# Mutating a minibinder against a Segatella RHS repeat protein

The target is an RHS repeat protein from Segatella.

Target sequence: MIFCKRHIEYKGKDGVPVTLLWSYNYQCPVMKIVGATYNEMKSLSSYVALLGGRNYLPKSILQSIYDIVRNRACQTTAYVYGDRLNLSSVIEPNGYETRYSYDSEGRLESVEDYLGVLHEYSYNFKRK

Starting binder sequence: NSKEEELQEMKDKYKVAKNIVKEVKDKKGVESALKAMKKALKKGDYKEFQKAYTKFVEEYKKQD

The two are predicted to dock like this:
């Protein structure tokens, strides 16, 4: 079982702190926060218990935490999952959302952002 | 940590908890904990707020 995690992961050679918040019984990262201060990381760790043990996380709740965190001097990415734990969308630090759609077999079918459809995928035997 | 940071943390957690109460089907336990969080927030009592928040998390876990 993936246990409750709060990580400070440094990216690049500058040692910039990275914090992950988890949900879905600690199986899926739902938020990545880069550059949070020590006190901000302590405050963020209190959401671990709120989120990590959940087997389902409504987007509206994730959005609430995202909105709070992005108003600070740090970079926040939110990861939204669908019913089968497929990545459904990514909300980037600037607020733009990229959406991923899957067919009935779980294969990626399309990618769409604020500019429209970026990619579409077609599987010949799937059309039957 | 500063008192301003503690106050902001309490406000943020209260806002998230309030939105959770809007989403849940059975509100009884989480509403009680939310009221305790609000009372502690109005007093500026960080210790009591964190105690109420822990209770809120416990009640929310029962919703699964």
């Amino acid at each position: 079982m993936i246990f409750c995690k709060r990580h400070i992961e440094y990216k690049g050679k500058d040692g910039v702190p990275v914090t992950l918040l988890w949900s879905y019984n600690y199986q899926c990262p739902v938020m990545k926060i880069v550059g949070a201060t020590y006190n901000e990381m302590k405050s963020l760790s209190s959401y671990v218990a709120l989120l990590g043990g959940r087997n389902y996380l409504p987007k509206s709740i994730l959005q609430s935490i995202y909105d709070i965190v992005r108003n600070r001097a740090c970079q926040t990415t939110a990861y939204v999952y669908g019913d089968r734990l497929n990545l459904s969308s990514v909300i980037e630090p600037n607020g733009y959302e990229t959406r991923y759609s899957y067919d009935s077999e779980g294969r990626l079918e399309s990618v769409e952002d604020y500019l429209g459809v970026l990619h579409e995928y077609s599987y010949n035997f799937k059309r039957k | 940590n500063s008192k301003e940071e503690e106050l902001q943390e309490m406000k943020d957690k209260y806002k998230v908890a309030k939105n959770i109460v809007k989403e849940v089907k059975d509100k009884k336990g989480v509403e009680s904990a939310l009221k305790a969080m609000k009372k502690a927030l109005k007093k500026g009592d960080y210790k009591e707020f964190q105690k109420a928040y822990t209770k809120f998390v416990e009640e929310y876990k029962k919703q699964d």

All structures and outcomes here are computed rather than measured, with each change in binding reflecting how a structure prediction model rates that variant's interface.

## Round 1: Tyr60Trp

Tyr60Trp, in the binder's third helix, scores far above the starting design. Like the tyrosine, the tryptophan lies against the target's Leu50 and Arg54 and has a backbone hydrogen bond to Arg54. Elsewhere, binder Lys13 trades its hydrogen bond to target Ser46 for simple contact, and binder Val16 loses touch with target Tyr47.

Since position 60 keeps the same partners, the gain may come from the larger indole ring covering the leucine and the nonpolar stem of the arginine more fully. This variant becomes the parent, the design on which further mutations are made.

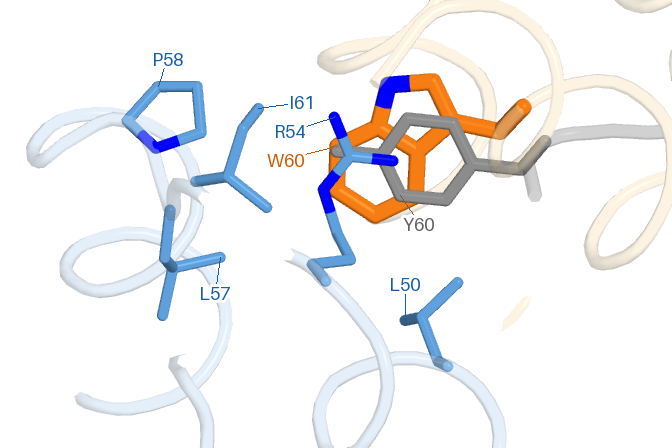
Tyr60Trp in close-up, with the old side chain in gray, the new one in orange, and target residues Leu50, Arg54, Leu57, Pro58 and Ile61 in blue. In every panel, a dashed line is a polar contact in that particular model; the description keeps to bonds found in a majority of the models.

## Round 2: Tyr53Phe

Predicted affinity is far lower with Tyr53Phe, also in the third helix, so the parent stays. The tyrosine hydrogen-bonds to the backbone of target Ser46, whereas phenylalanine has no hydroxyl and rests against target Leu50. That hydroxyl probably helps anchor the parent's pose. Binder Glu9 now touches target Ser43 and binder Lys13 regains its bond to Ser46, but these do not compensate.

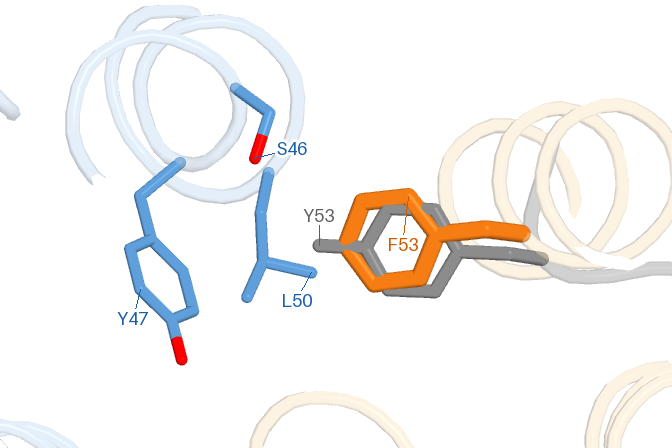
Tyr53Phe beside the target's Ser46, Tyr47 and Leu50.

## Round 3: Glu23Asn

Glu23Asn, in the binder's first helix, scores far below the parent and is dropped. Glutamate both hydrogen-bonds to target Ser60 and leans on target Ile61. The shorter, neutral asparagine keeps the bond but loses the isoleucine. Even an added hydrogen bond from binder Asn19 to the Ser60 backbone does not rescue it, which suggests that glutamate's reach, and perhaps its charge, matters.

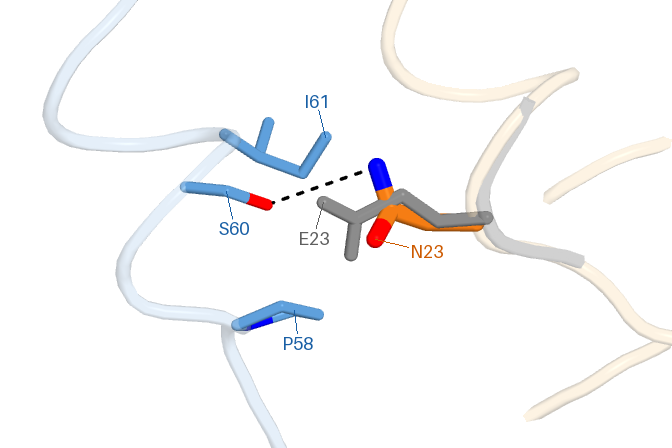
Glu23Asn with target residues Pro58, Ser60 and Ile61.

## Round 4: Lys13Arg

With Lys13Arg in the first helix, predicted affinity is lower, and the parent keeps its lysine. Arginine retains the contact with target Ser46 and extends to target Tyr47, while binder Glu9 picks up target Ser43. These added contacts do not explain the decline, and they show that touching more of the target need not improve a design.

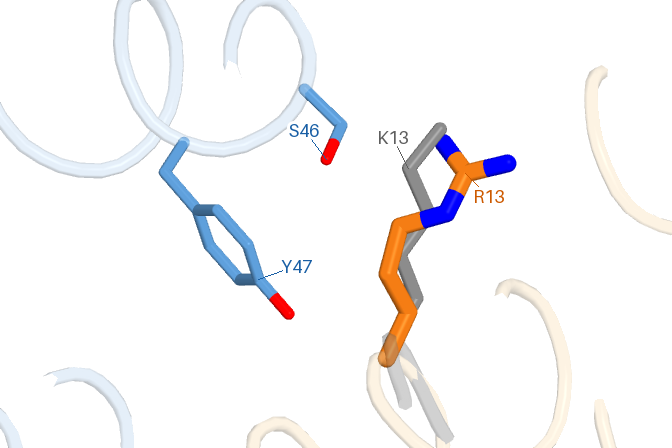
Lys13Arg next to Ser46 and Tyr47 of the target.

## Round 5: Asp12Glu

The conservative first-helix mutation Asp12Glu scores far below the parent and is not kept. Both acids sit against target Ile68 and form a salt bridge with target Arg72, so the contacts alone give no reason. Possibly aspartate already spans the gap well, and an extra methylene can be accommodated only with strain.

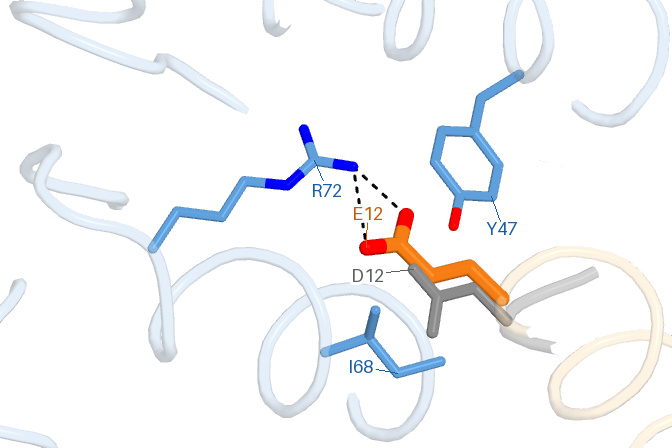
Asp12Glu among the target's Tyr47, Ile68 and Arg72.

## Round 6: Glu23Ala

Glu23Ala gives a far lower predicted affinity, leaving the parent unchanged. Alanine cannot make glutamate's hydrogen bond to target Ser60 and only grazes target Ile61. Further back along the first helix, binder Glu5 also loses its hydrogen bond to target Asn39. Together with the asparagine result, this suggests that short side chains cannot engage this patch adequately.

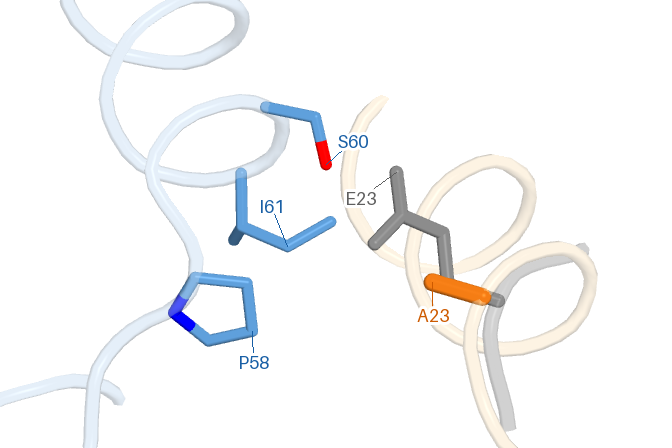
Glu23Ala shown with Pro58, Ser60 and Ile61 on the target.

## Round 7: Val57Ile

In the third helix, Val57Ile scores below the parent and is set aside. Valine contacts target Leu50, and isoleucine, larger by a carbon, reaches target Ala49 as well. More nonpolar contact usually looks attractive, but here the added bulk may hinder the seating of neighboring residues.

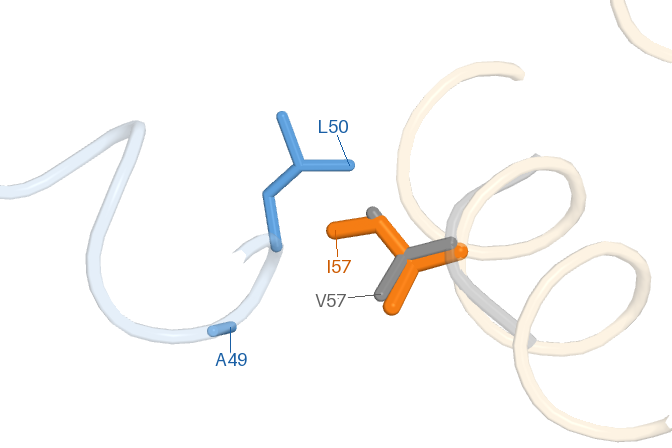
Val57Ile alongside target residues Ala49 and Leu50.

## Round 8: Trp60Phe

Predicted affinity falls far below the parent's with Trp60Phe, so tryptophan remains. Phenylalanine preserves the contacts with target Leu50 and Arg54, including the backbone hydrogen bond, and adds target Ile61. Tryptophan has now outscored both smaller aromatic residues by a wide margin. The size and shape of its ring seem to count for more than how many partners it touches.

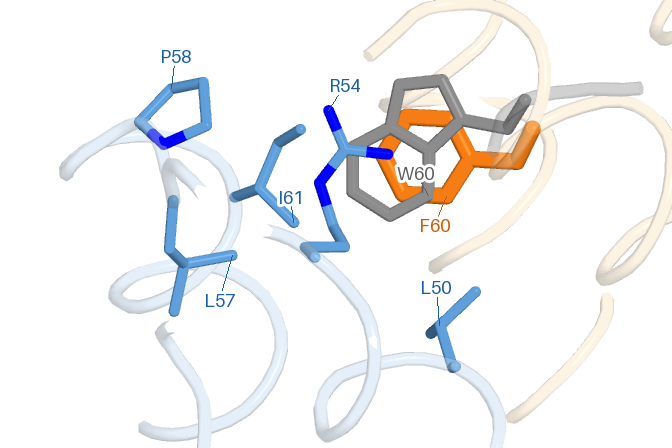
Trp60Phe amid the target's Leu50, Arg54, Leu57, Pro58 and Ile61.

## Round 9: Glu9Leu

Glu9Leu, early in the first helix, scores below the parent and is discarded. Glutamate only brushes target Ser46, while leucine settles against target Ser43. A small polar loop residue offers little surface for burying a leucine, so a hydrophilic side chain may suit this spot better.

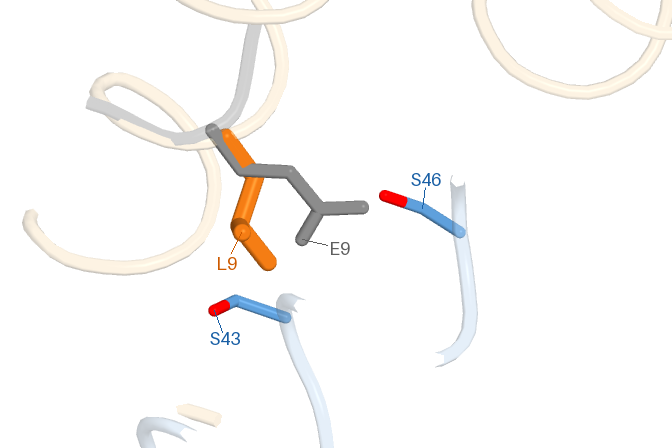
Glu9Leu near target residues Ser43 and Ser46.

## Round 10: Val16His

Midway along the first helix, Val16His makes predicted affinity far lower, and the parent stands. Valine makes a hydrophobic contact with target Ile65. The histidine variant cannot be placed reliably, so its contacts are unknown. A plausible reading is that a larger, polar ring fits poorly where a compact aliphatic group meets the target helix.

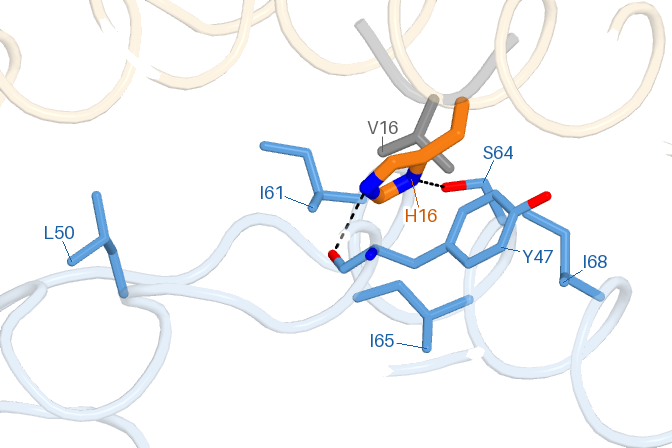
Val16His with the target's Tyr47, Leu50, Ile61, Ser64, Ile65 and Ile68.

## Round 11: Asp12Gln

Asp12Gln scores far below the parent and is not carried forward. Glutamine still touches target Ile68 and now contacts and hydrogen-bonds to target Tyr47, but the salt bridge to target Arg72 is gone.

The effects spread along the binder. Its Lys13 switches to hydrogen-bonding with target Ser46 and touches Tyr47, and its Phe56 meets target Leu50. Meanwhile, binder Val16 and Glu5 lose target Ile65 and Asn39, respectively. The missing charge probably contributes to the drop, although the glutamate result shows that charge alone is not enough.

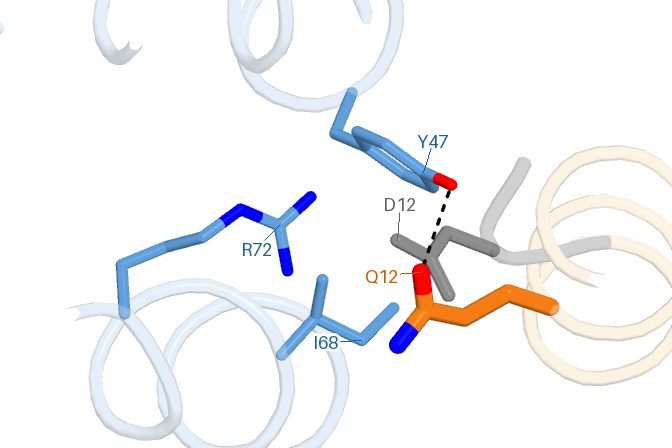
Asp12Gln beside Tyr47, Ile68 and Arg72 of the target.

## Round 12: Lys61Ser

Late in the third helix, Lys61Ser lowers predicted affinity, so lysine is retained. It skims the target's loop residues Gly53 and Arg54, whereas serine has only a faint contact with Arg54. Such marginal contacts explain little, though serine's weaker tendency to form helices could play a part.

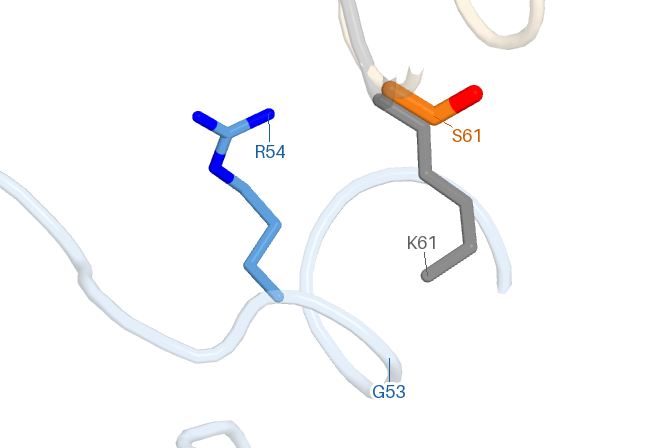
Lys61Ser by the target's Gly53 and Arg54.

## Round 13: Gln8Phe

The first-helix mutation Gln8Phe scores below the parent and is left behind. Old and new side chains both lie against target Arg72, so the contacts do not account for the difference. Aromatic rings can pair favorably with arginine, but no net benefit appears here.

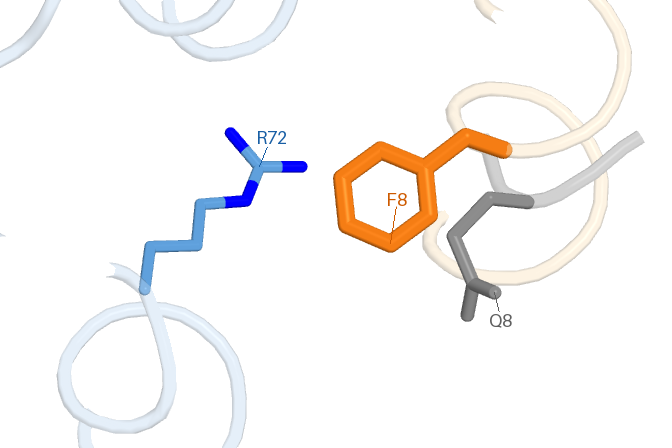
Gln8Phe together with target Arg72.

## Round 14: Asp12Trp

Predicted affinity is far lower for Asp12Trp, and aspartate stays in the parent. The model finds no dependable arrangement to compare with aspartate's contacts at target Ile68 and Arg72. Tryptophan is bulky and cannot form a salt bridge. With a longer acid, a neutral amide and a large aromatic all faring badly, this position appears to need both short length and negative charge.

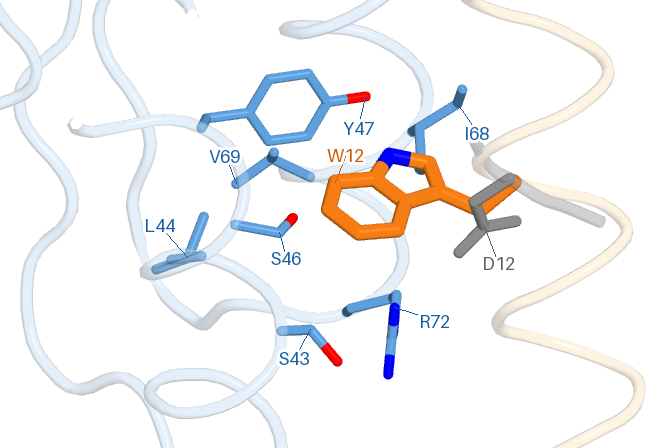
Asp12Trp with nearby target residues, including Tyr47, Ile68, Val69 and Arg72.

## Round 15: Glu23Lys

The charge reversal Glu23Lys scores below the parent and is not adopted. Lysine lies along target Ser60 and Ile61 but lacks glutamate's hydrogen bond to the serine. The penalty is milder than for asparagine or alanine, both of which lose most or all of the Ile61 contact. A side chain long enough to reach the isoleucine therefore seems the main requirement, with glutamate's polar tip adding a further benefit.

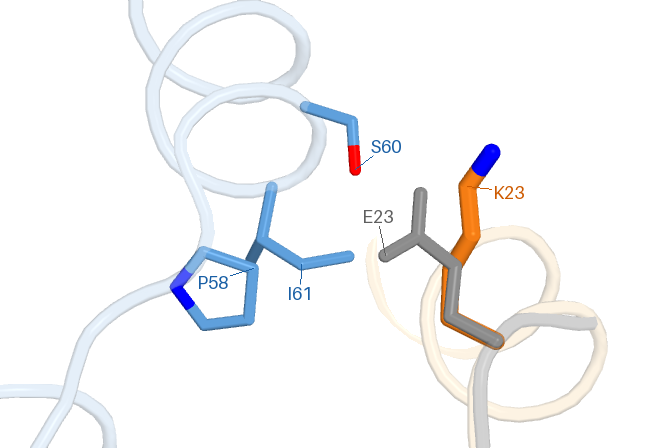
Glu23Lys next to the target's Pro58, Ser60 and Ile61.

## Round 16: Ile20Phe

Ile20Phe, in the first helix, scores far below the parent, which keeps its isoleucine. That side chain fits against target Leu50 and Ile61. Phenylalanine holds on to Ile61 but exchanges Leu50 for target Tyr47, and the whole binder shifts.

Binder Asn19, Glu23 and Lys61 gain contacts with target Ser60, Pro58 and Leu50, respectively. In return, binder Glu5 loses its bond to target Asn39, binder Lys13 leaves target Ser46, and binder Tyr53 loses its bond to the Ser46 backbone. The ring is probably too large for the space that isoleucine fills.

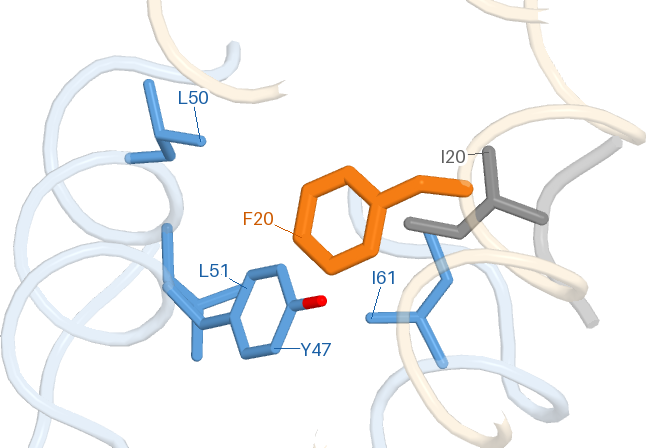
Ile20Phe among target residues Tyr47, Leu50, Leu51 and Ile61.

## Round 17: Asn19Ala

With Asn19Ala in the first helix, predicted affinity is higher, and the variant becomes the parent. Asparagine's hydrogen bond to target Ser64 gives way to a nonpolar contact between alanine and target Ile61, and the binder repositions. Its Glu9 and Lys13 now touch target Ser43, and Lys13 gains a backbone hydrogen bond with target Tyr47.

As in the previous round, binder Glu5 loses target Asn39, while binder Lys13 and Tyr53 give up their contact and backbone bond, respectively, at target Ser46. Those interactions are thus dispensable in at least one pose. Alanine may help by letting the helices sit more snugly and by favoring helical structure.

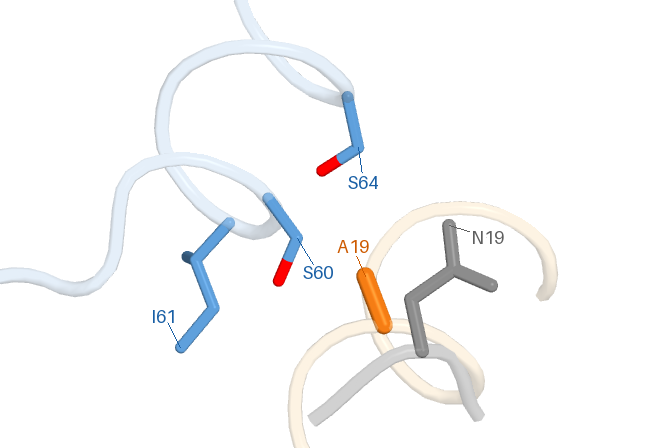
Asn19Ala with Ser60, Ile61 and Ser64 of the target.

## The final design and what this target wants

The best design carries Tyr60Trp and Asn19Ala. It scores far above the start, and its interface is predicted with confidence.

Final sequence: NSKEEELQEMKDKYKVAKAIVKEVKDKKGVESALKAMKKALKKGDYKEFQKAYTKFVEEWKKQD

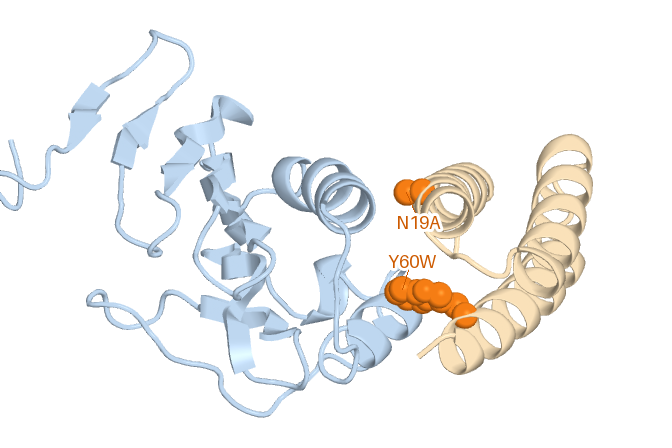
The whole final complex, with the target in pale blue, the binder in pale orange, and the side chains from Tyr60Trp and Asn19Ala as orange spheres.

The predictions favor a binder whose first and third helices cover the target's largely nonpolar Tyr47, Leu50, Ile61, Ile65 and Ile68. On the third helix, they prefer a broad tryptophan ring at position 60, against target Tyr47, Leu50 and Arg54, and a compact valine at 57. Tyrosine is favored over phenylalanine at 53, although that comparison precedes the shift that removes its hydrogen bond. On the first helix, they favor modest aliphatic side chains: Val16, Ala19 and Ile20.

Around this core, the predictions favor polar residues of a particular length. Binder position 12 suits a short acid paired with target Arg72, and position 23 a longer one that reaches both Ser60 and Ile61 on the target. In the final model, binder Lys15 also forms a salt bridge with target Asp67, and binder Phe56 and Asp64 meet target Tyr47 and Arg54, respectively, but no round tests their importance.

The predictions disfavor bulky rings at binder positions 12, 16 and 20, smaller rings at 60, short side chains at 23, and lengthening or neutralizing Asp12. Less strongly, they disfavor lysine at 23, isoleucine at 57, the hydrophobic replacements tried at 8 and 9, and arginine at 13 or serine at 61. Overall, they reward side chains that match the available space more than ones that simply add contacts.